# Minibinder mutations against dolphin adenovirus E4 34K

The target was the E4 34K protein of Bottlenose dolphin adenovirus 1. The site combined hydrophobic residues on its strands with loops rich in polar and charged side chains.

Target sequence: MNTKTKVLKPSNCVEMHLGEKSLSPIICKNSIHARTEEYVVVTKTRGFNYKFDIALVIPPGYYATVSLSSVFQRRDLVHSCDYNLFQGYIRTLQLFIHALDTVIIPRGTTICEVSLHPQK

Starting design, a helical minibinder of 93 residues: GAGLIRFLYQLLRQVDRENIDKLDEAKFEDLEAQAKKHGKDGQKMARILRKAKKEKDDKKYDKLQEELEDAVREFLNSKPPEELDAAFAEANQ

On the target, the strands contributed Val41, Phe48, Val103 and Ile104, and the loops contributed Glu38, Tyr39, Thr43 through Arg46, Asp101, Thr102, Pro106 and Arg107. All structures and binding effects described here were predicted, not measured in experiments.

Each step mutated the parent, meaning the best design up to that point. Below, residues belong to the binder unless identified as the target's.

## Step 1: Glu66Asn + Glu69Asn

Glu66Asn + Glu69Asn ranked about level with the parent and was not kept. On helix 5, Asn66 still lay against target Arg46. Asn69 gave up the glutamate's salt bridge to that arginine and its packing with target Thr43, but retained the hydrogen bond to the threonine. The negative charges therefore seemed dispensable here.

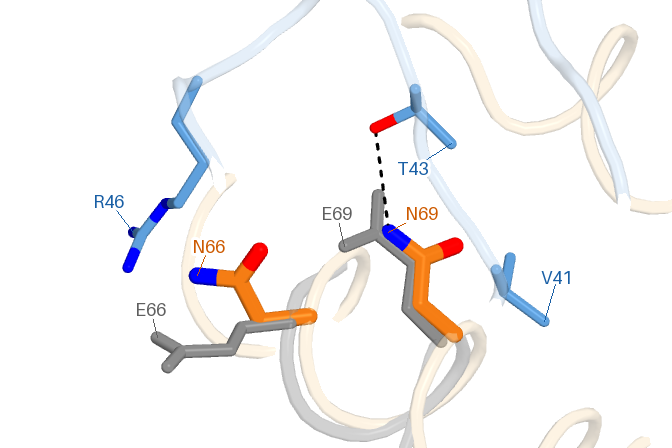
Glu69Asn and Glu66Asn, with old side chains in gray, new ones in orange, and target Val41, Thr43 and Arg46 in blue. The close-ups each come from a single predicted structure, whose polar contacts are dashed; the text follows the consensus of the predictions, so the two can differ.

## Step 2: Leu84Thr + Phe88Leu

Leu84Thr + Phe88Leu was computed to be neutral, leaving the parent in place. On helix 6, Thr84 traded packing against target Tyr39 for a hydrogen bond, while Leu88 covered target Tyr39, Ile104 and Pro106 as phenylalanine had. Asn92 gained a hydrogen bond to the target Ile104 backbone. This patch apparently accepted an aliphatic side chain in place of a ring.

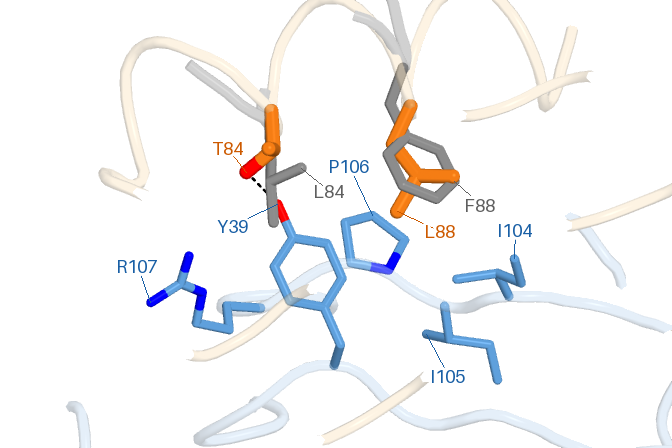
Phe88Leu and Leu84Thr beside target Tyr39, Ile104 and Pro106.

## Step 3: Tyr9Ala + Glu66Val + Glu69Asp

Tyr9Ala + Glu66Val + Glu69Asp ranked worse and was dropped. Tyr9, on helix 1, had lain across target Thr102, Val103 and Ile104 and hydrogen-bonded to the backbone of the last. The mutant could not be placed reliably. Losing the ring was a plausible cause, as was the shorter reach of Asp69 toward target Thr43 and Arg46.

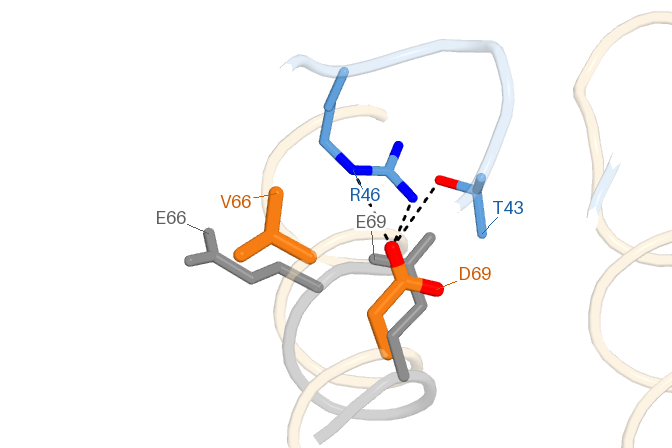
Glu69Asp and Glu66Val near target Thr43 and Arg46.

## Step 4: Val72Ala + Arg73Lys + Leu76Trp

In silico, Val72Ala + Arg73Lys + Leu76Trp underperformed by a wide margin and was discarded. On helix 5, Leu76 had rested against target Tyr39 and Ile104, while Val72 and Arg73 only grazed the surface around target Val41. No dependable binding geometry emerged. Tryptophan may have been too bulky for the leucine's space, although its effect was not isolated.

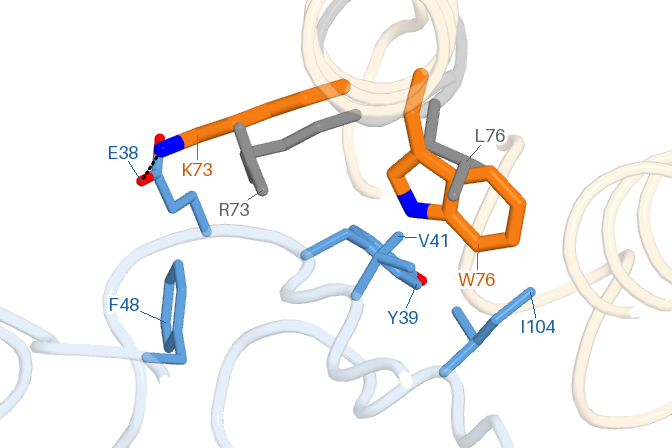
Leu76Trp and Arg73Lys with target Tyr39, Val41, Phe48 and Ile104.

## Step 5: Val72Gln + Leu76Phe

Val72Gln + Leu76Phe ranked far worse, so the parent stayed. It put a polar amide where valine had brushed target Val41, and a rigid ring where leucine had met target Tyr39 and Ile104. The binder's placement was again uncertain. Both this step and the previous one changed positions 72 and 76, so crowding at 76 or loss of the valine could explain them.

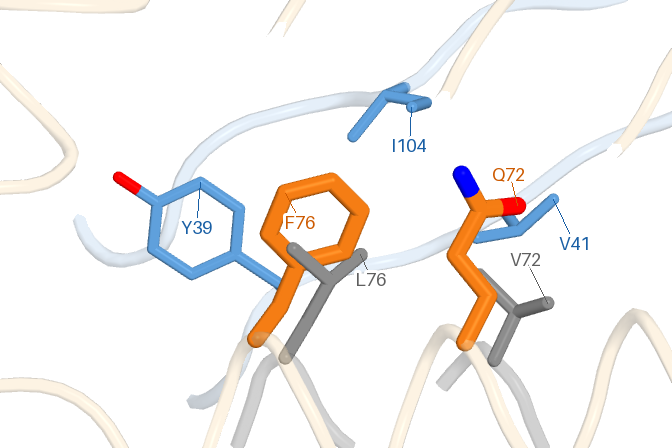
Leu76Phe and Val72Gln near target Tyr39, Val41 and Ile104.

## Step 6: Leu12His + Asp62Glu

Leu12His + Asp62Glu was computed to be strongly unfavorable and was rejected. Leu12, on helix 1, had nestled among target Val41, Thr102 and Ile104, whereas Asp62 had no lasting contact. The mutant gave no trustworthy complex to inspect, but burying a polar imidazole in this largely hydrophobic patch seemed the likelier problem.

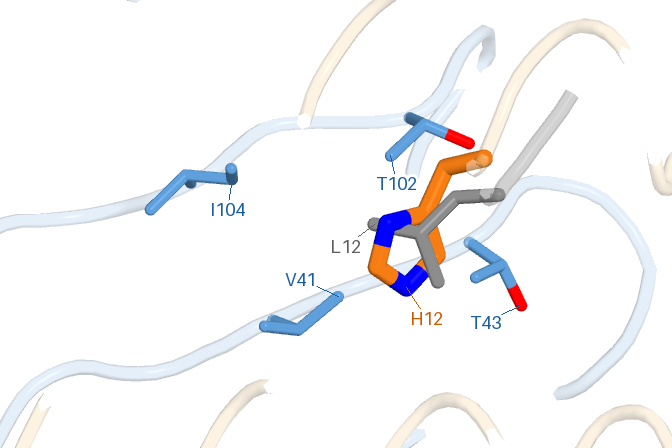
Leu12His among target Val41, Thr43, Thr102 and Ile104.

## Step 7: Ile5Met + Phe88Tyr

Ile5Met + Phe88Tyr ranked better and became the parent. Ile5, on helix 1, had made no consistent contact, but the longer, flexible methionine reached target Tyr39 and Ile104. Tyr88 stayed against target Tyr39 and Pro106.

Elsewhere, Glu18 formed a salt bridge with target Lys44, and Arg73 engaged target Val41 through packing and a hydrogen bond to its backbone. Positions 12, 76 and 88 lost packing with target Ile104, and Asn77 lost its bond to the target Tyr39 backbone. The gain could have come from either mutation or from this wider rearrangement.

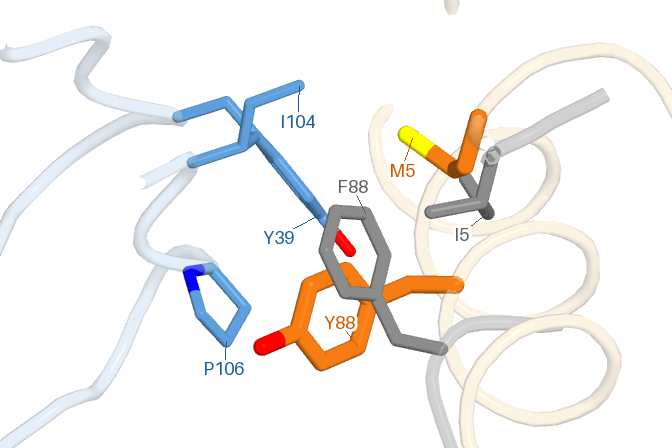
Phe88Tyr and Ile5Met around target Tyr39, Ile104 and Pro106.

## Step 8: Leu76Ile + Lys79Arg

Leu76Ile + Lys79Arg outperformed the parent in silico and was carried forward. Leu76 had by now only skimmed the target, and isoleucine settled against target Tyr39. Loop position 79 made no stable contact with either side chain. Glu66 gained a backbone hydrogen bond with target Arg46, while the Glu18 salt bridge disappeared. Different branching at the same size may have suited position 76 better than aromatic bulk.

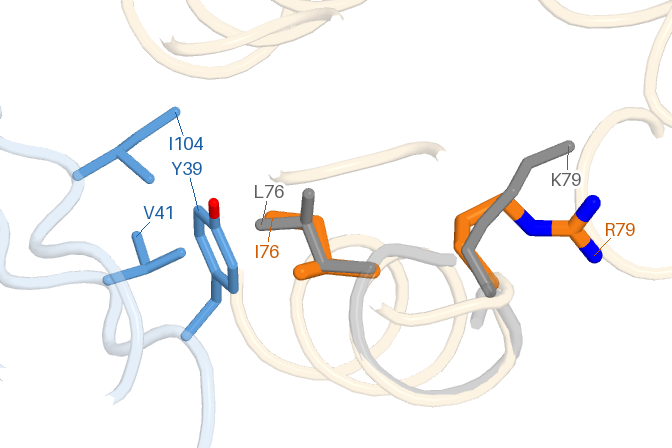
Leu76Ile and Lys79Arg with target Tyr39, Val41 and Ile104.

## Step 9: Arg73Val + Asp85Gln

With Arg73Val + Asp85Gln, the design ranked worse and was set aside. Valine still touched target Val41 but lost the arginine's hydrogen bond to that backbone and its packing with target Phe48. On helix 6, Gln85 lost the aspartate's hydrogen bonds with target Tyr39 and salt bridge with target Arg107. New bonds from Asn77 and Tyr88 to the target backbone apparently did not compensate.

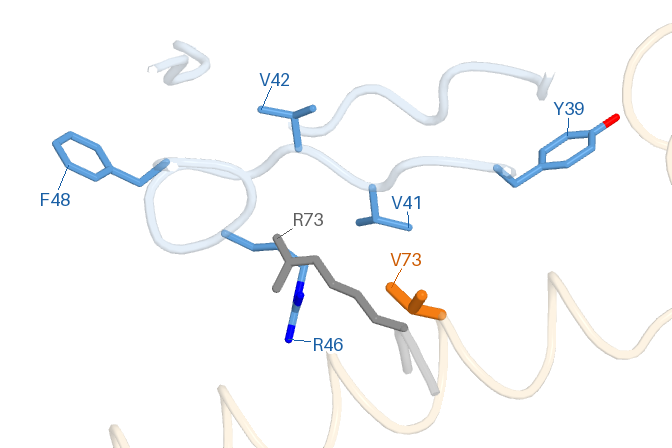
Arg73Val near target Tyr39, Val41, Arg46 and Phe48.

## Step 10: Tyr9Phe + Val15Ala + Glu69Trp

Tyr9Phe + Val15Ala + Glu69Trp was computed to be unfavorable and was not retained. Without its hydroxyl, position 9 lost the bond to the target Ile104 backbone and kept only its packing with target Thr102. Ala15 fell short of target Thr45. Trp69 lay against target Thr43 and Arg46 without the former hydrogen bond or salt bridge, and Arg73 lost its bond to target Val41. Packing alone seemed a poor substitute for these polar contacts.

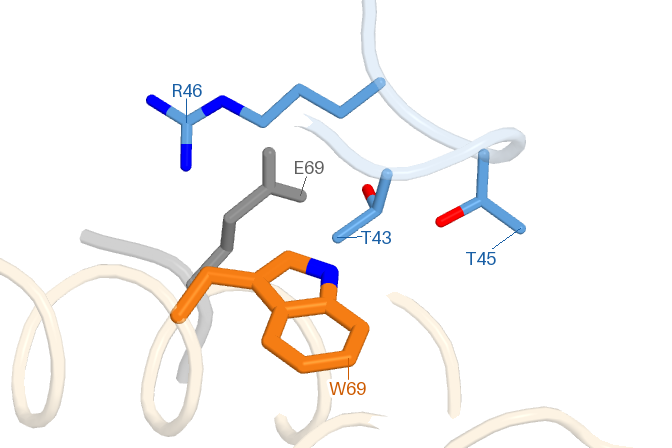
Glu69Trp beside target Thr43, Thr45 and Arg46.

## Step 11: Glu66Lys + Leu84Ile + Asn92Met

Glu66Lys + Leu84Ile + Asn92Met was computed to be favorable and replaced the parent. Lys66 still packed against target Arg46 and Ile84 against target Tyr39, each without the earlier backbone hydrogen bond. Met92 had no persistent contact.

New links appeared elsewhere: a salt bridge from Glu18 to target Lys44, a backbone hydrogen bond between Asp62 and target Arg46, and a hydrogen bond from Gln65 to target Thr45. Target Arg46 lost a salt bridge with Asp70 but was no longer close to the like charge of Arg73. The mutated residues' own contacts did not explain the gain, which may have been indirect.

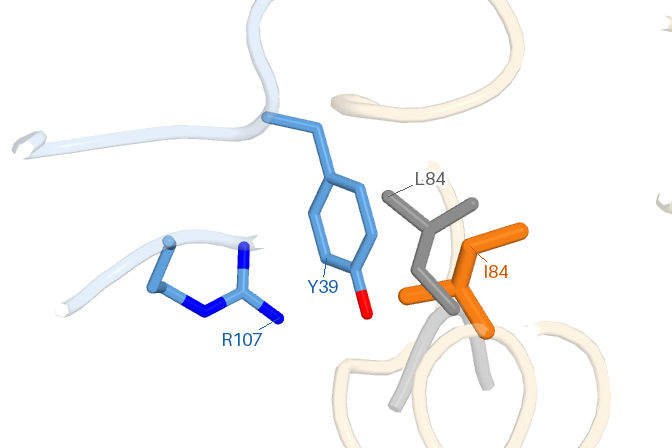
Leu84Ile next to target Tyr39 and Arg107.

## Step 12: Glu18Gln + Ile84Leu

Glu18Gln + Ile84Leu underperformed in silico and was dropped. Neutral Gln18, on helix 2, lost the salt bridge to target Lys44. Leu84 kept its packing and recovered a backbone hydrogen bond with target Tyr39, but Gln65, Ile76 and Asn77 shed contacts. The result was consistent with a preference for an acid at 18, isoleucine at 84, or both.

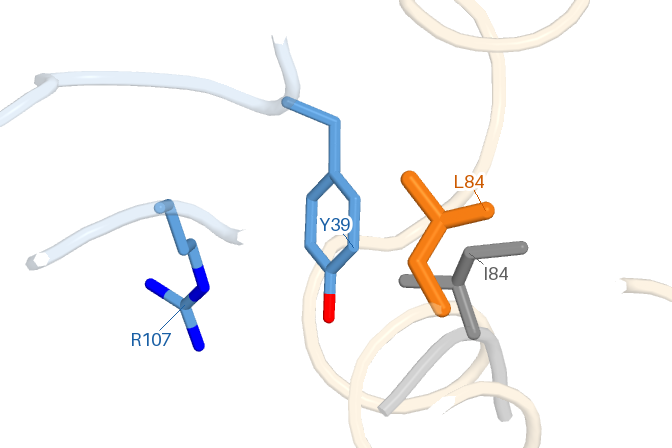
Ile84Leu next to target Tyr39 and Arg107.

## Step 13: Arg73Lys + Pro81Tyr

Arg73Lys + Pro81Tyr ranked worse, and the parent was retained. Lysine preserved the charge but lost the hydrogen bond to the target Val41 backbone and close packing with target Val41 and Phe48. Tyr81, on helix 6, met target Arg107 more fully than proline had. Position 73 probably needed the guanidinium group's reach and shape, though a cost from Tyr81 could not be excluded.

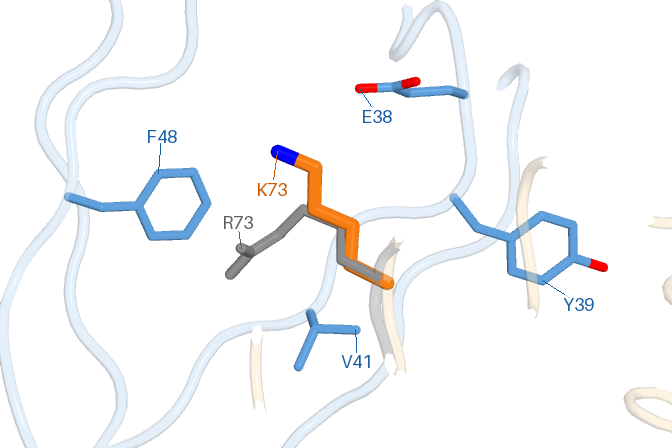
Arg73Lys with target Glu38, Tyr39, Val41 and Phe48.

## Step 14: Phe28Leu + Met45Leu + Pro81Lys

Phe28Leu + Met45Leu + Pro81Lys left the ranking essentially unchanged and was not adopted. Positions 28 and 45, on helices 3 and 4, had no regular target contact before or after. Lys81 leaned against target Arg107, where added packing may have offset charge repulsion. Asp16 gained a hydrogen bond to target Thr45, while Tyr88 lost one it had by then acquired to the target Ile104 backbone.

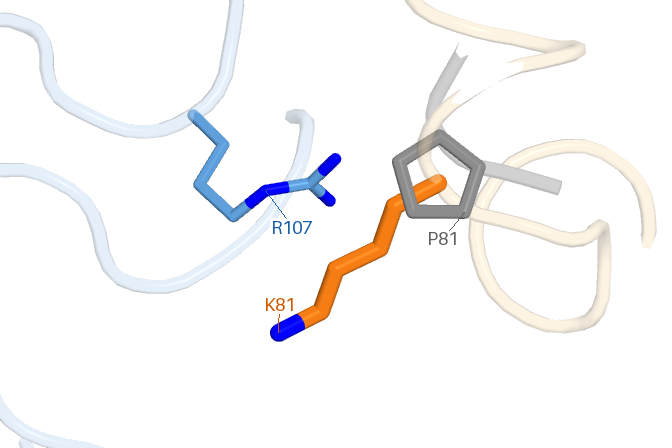
Pro81Lys beside target Arg107.

## Step 15: Glu69Tyr + Tyr88Gly

Glu69Tyr + Tyr88Gly ranked far worse and was discarded. Glycine removed all contact between position 88 and target Tyr39, Ile104 and Pro106, and may also have destabilized helix 6. Tyr69 touched target Thr43 but made neither of the glutamate's polar contacts, and Arg73 disengaged from target Val41. Damage to separate parts of the interface probably accounted for the size of the drop.

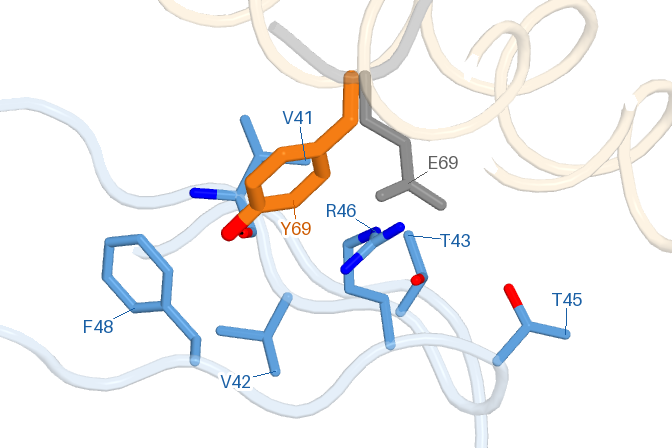
Glu69Tyr near target Val41, Thr43, Thr45 and Arg46.

## Step 16: Glu69Gln + Tyr88Phe

The computed effect of Glu69Gln + Tyr88Phe was unfavorable, so the parent stood. Gln69 left target Thr43 and Arg46 and bonded to the target Val41 backbone, possibly displacing Arg73, which lost that bond and its packing with target Phe48. Phe88 kept its packing but not the bond to target Ile104. That loss had been tolerated in step 14, making Gln69 the likelier cause.

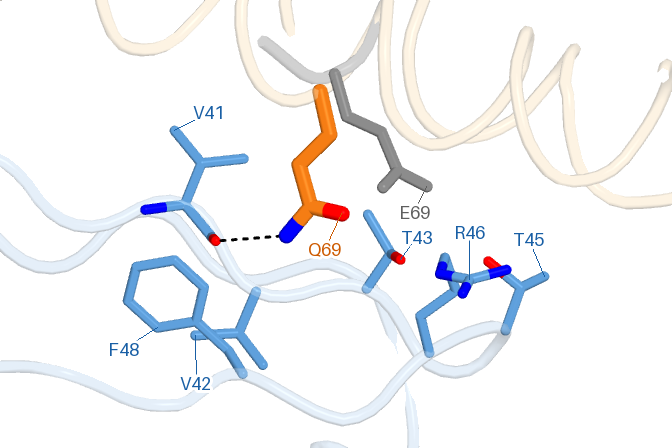
Glu69Gln among target Val41, Thr43, Arg46 and Phe48.

## Step 17: Arg13Lys + Asp58Glu + Pro81Lys

Arg13Lys + Asp58Glu + Pro81Lys roughly matched the parent in silico and was not kept. Lys13, on helix 1, maintained the salt bridge to target Asp101, suggesting that either basic residue would serve. Position 58 remained without a firm contact. Lys81 again lay against target Arg107, and Asp16 and Tyr88 showed the same hydrogen-bond changes as in step 14.

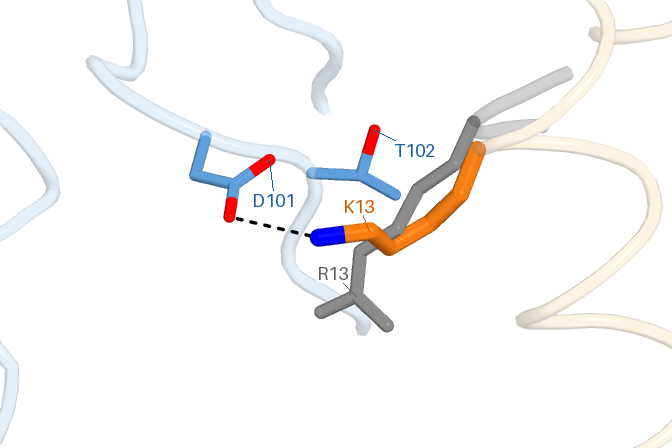
Arg13Lys beside target Asp101 and Thr102.

## Step 18: Arg13Gln + Glu69Phe

Arg13Gln + Glu69Phe ranked worse and was rejected. Uncharged Gln13 lost the pairing with target Asp101. Phe69 rested on target Thr43 but could neither hydrogen-bond to it nor form a salt bridge with target Arg46. Arg73 again let go of target Val41, and Gln65 lost packing with target Thr45. Either mutation could have carried the cost.

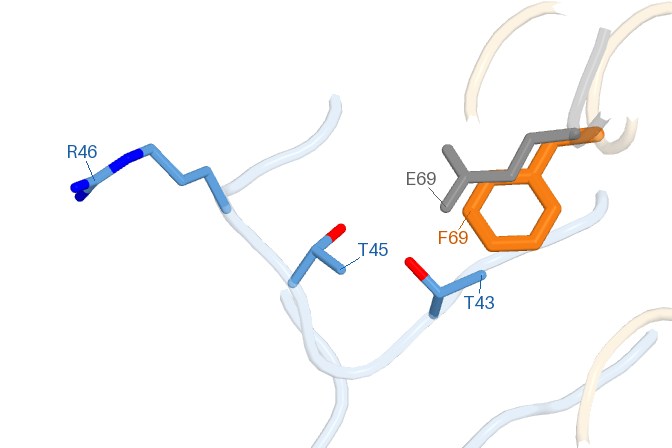
Glu69Phe near target Thr43, Thr45 and Arg46.

## Final design: Ile5Met + Glu66Lys + Leu76Ile + Lys79Arg + Leu84Ile + Phe88Tyr + Asn92Met

The best design combined the mutations of steps 7, 8 and 11. It ranked far better than the starting design, and its interface was predicted with confidence.

Final sequence: GAGLMRFLYQLLRQVDRENIDKLDEAKFEDLEAQAKKHGKDGQKMARILRKAKKEKDDKKYDKLQKELEDAVREFINSRPPEEIDAAYAEAMQ

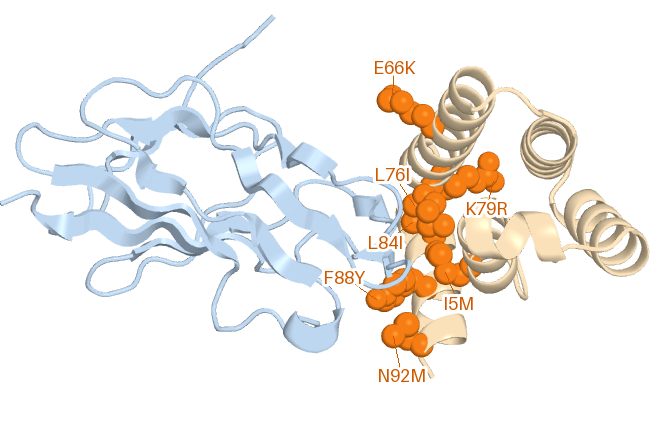
The final complex, with the target in pale blue, the binder in pale orange, and side chains that differ from the start as orange spheres.

## What the predictions favored for this target

The predictions favored hydrophobic cover over target Tyr39, Val41, Ile104 and Pro106. Medium-sized side chains supplied it at Met5, Leu12, Ile76 and Ile84, together with the rings of Tyr9 and Tyr88, which also hydrogen-bonded to the target Ile104 backbone. Packing at 88 appeared more important than its hydroxyl.

On helix 5, they favored arginine at 73, bonded to the target Val41 backbone, and a side chain at 69 that hydrogen-bonded to target Thr43. Glutamate did so, as did asparagine in the starting background. Around this core, the best design paired Arg13 with target Asp101, Asp16 and Glu18 with target Lys44, and Asp85 with target Arg107.

Changes to avoid were aromatic residues at 76 alongside replacement of Val72, histidine at 12, glycine at 88, and aromatics, glutamine or aspartate at 69. Designs also ranked worse when they replaced Tyr9 or Arg73, or neutralized position 13, 18 or 85. Because every step combined mutations, these preferences for individual positions remained inferences.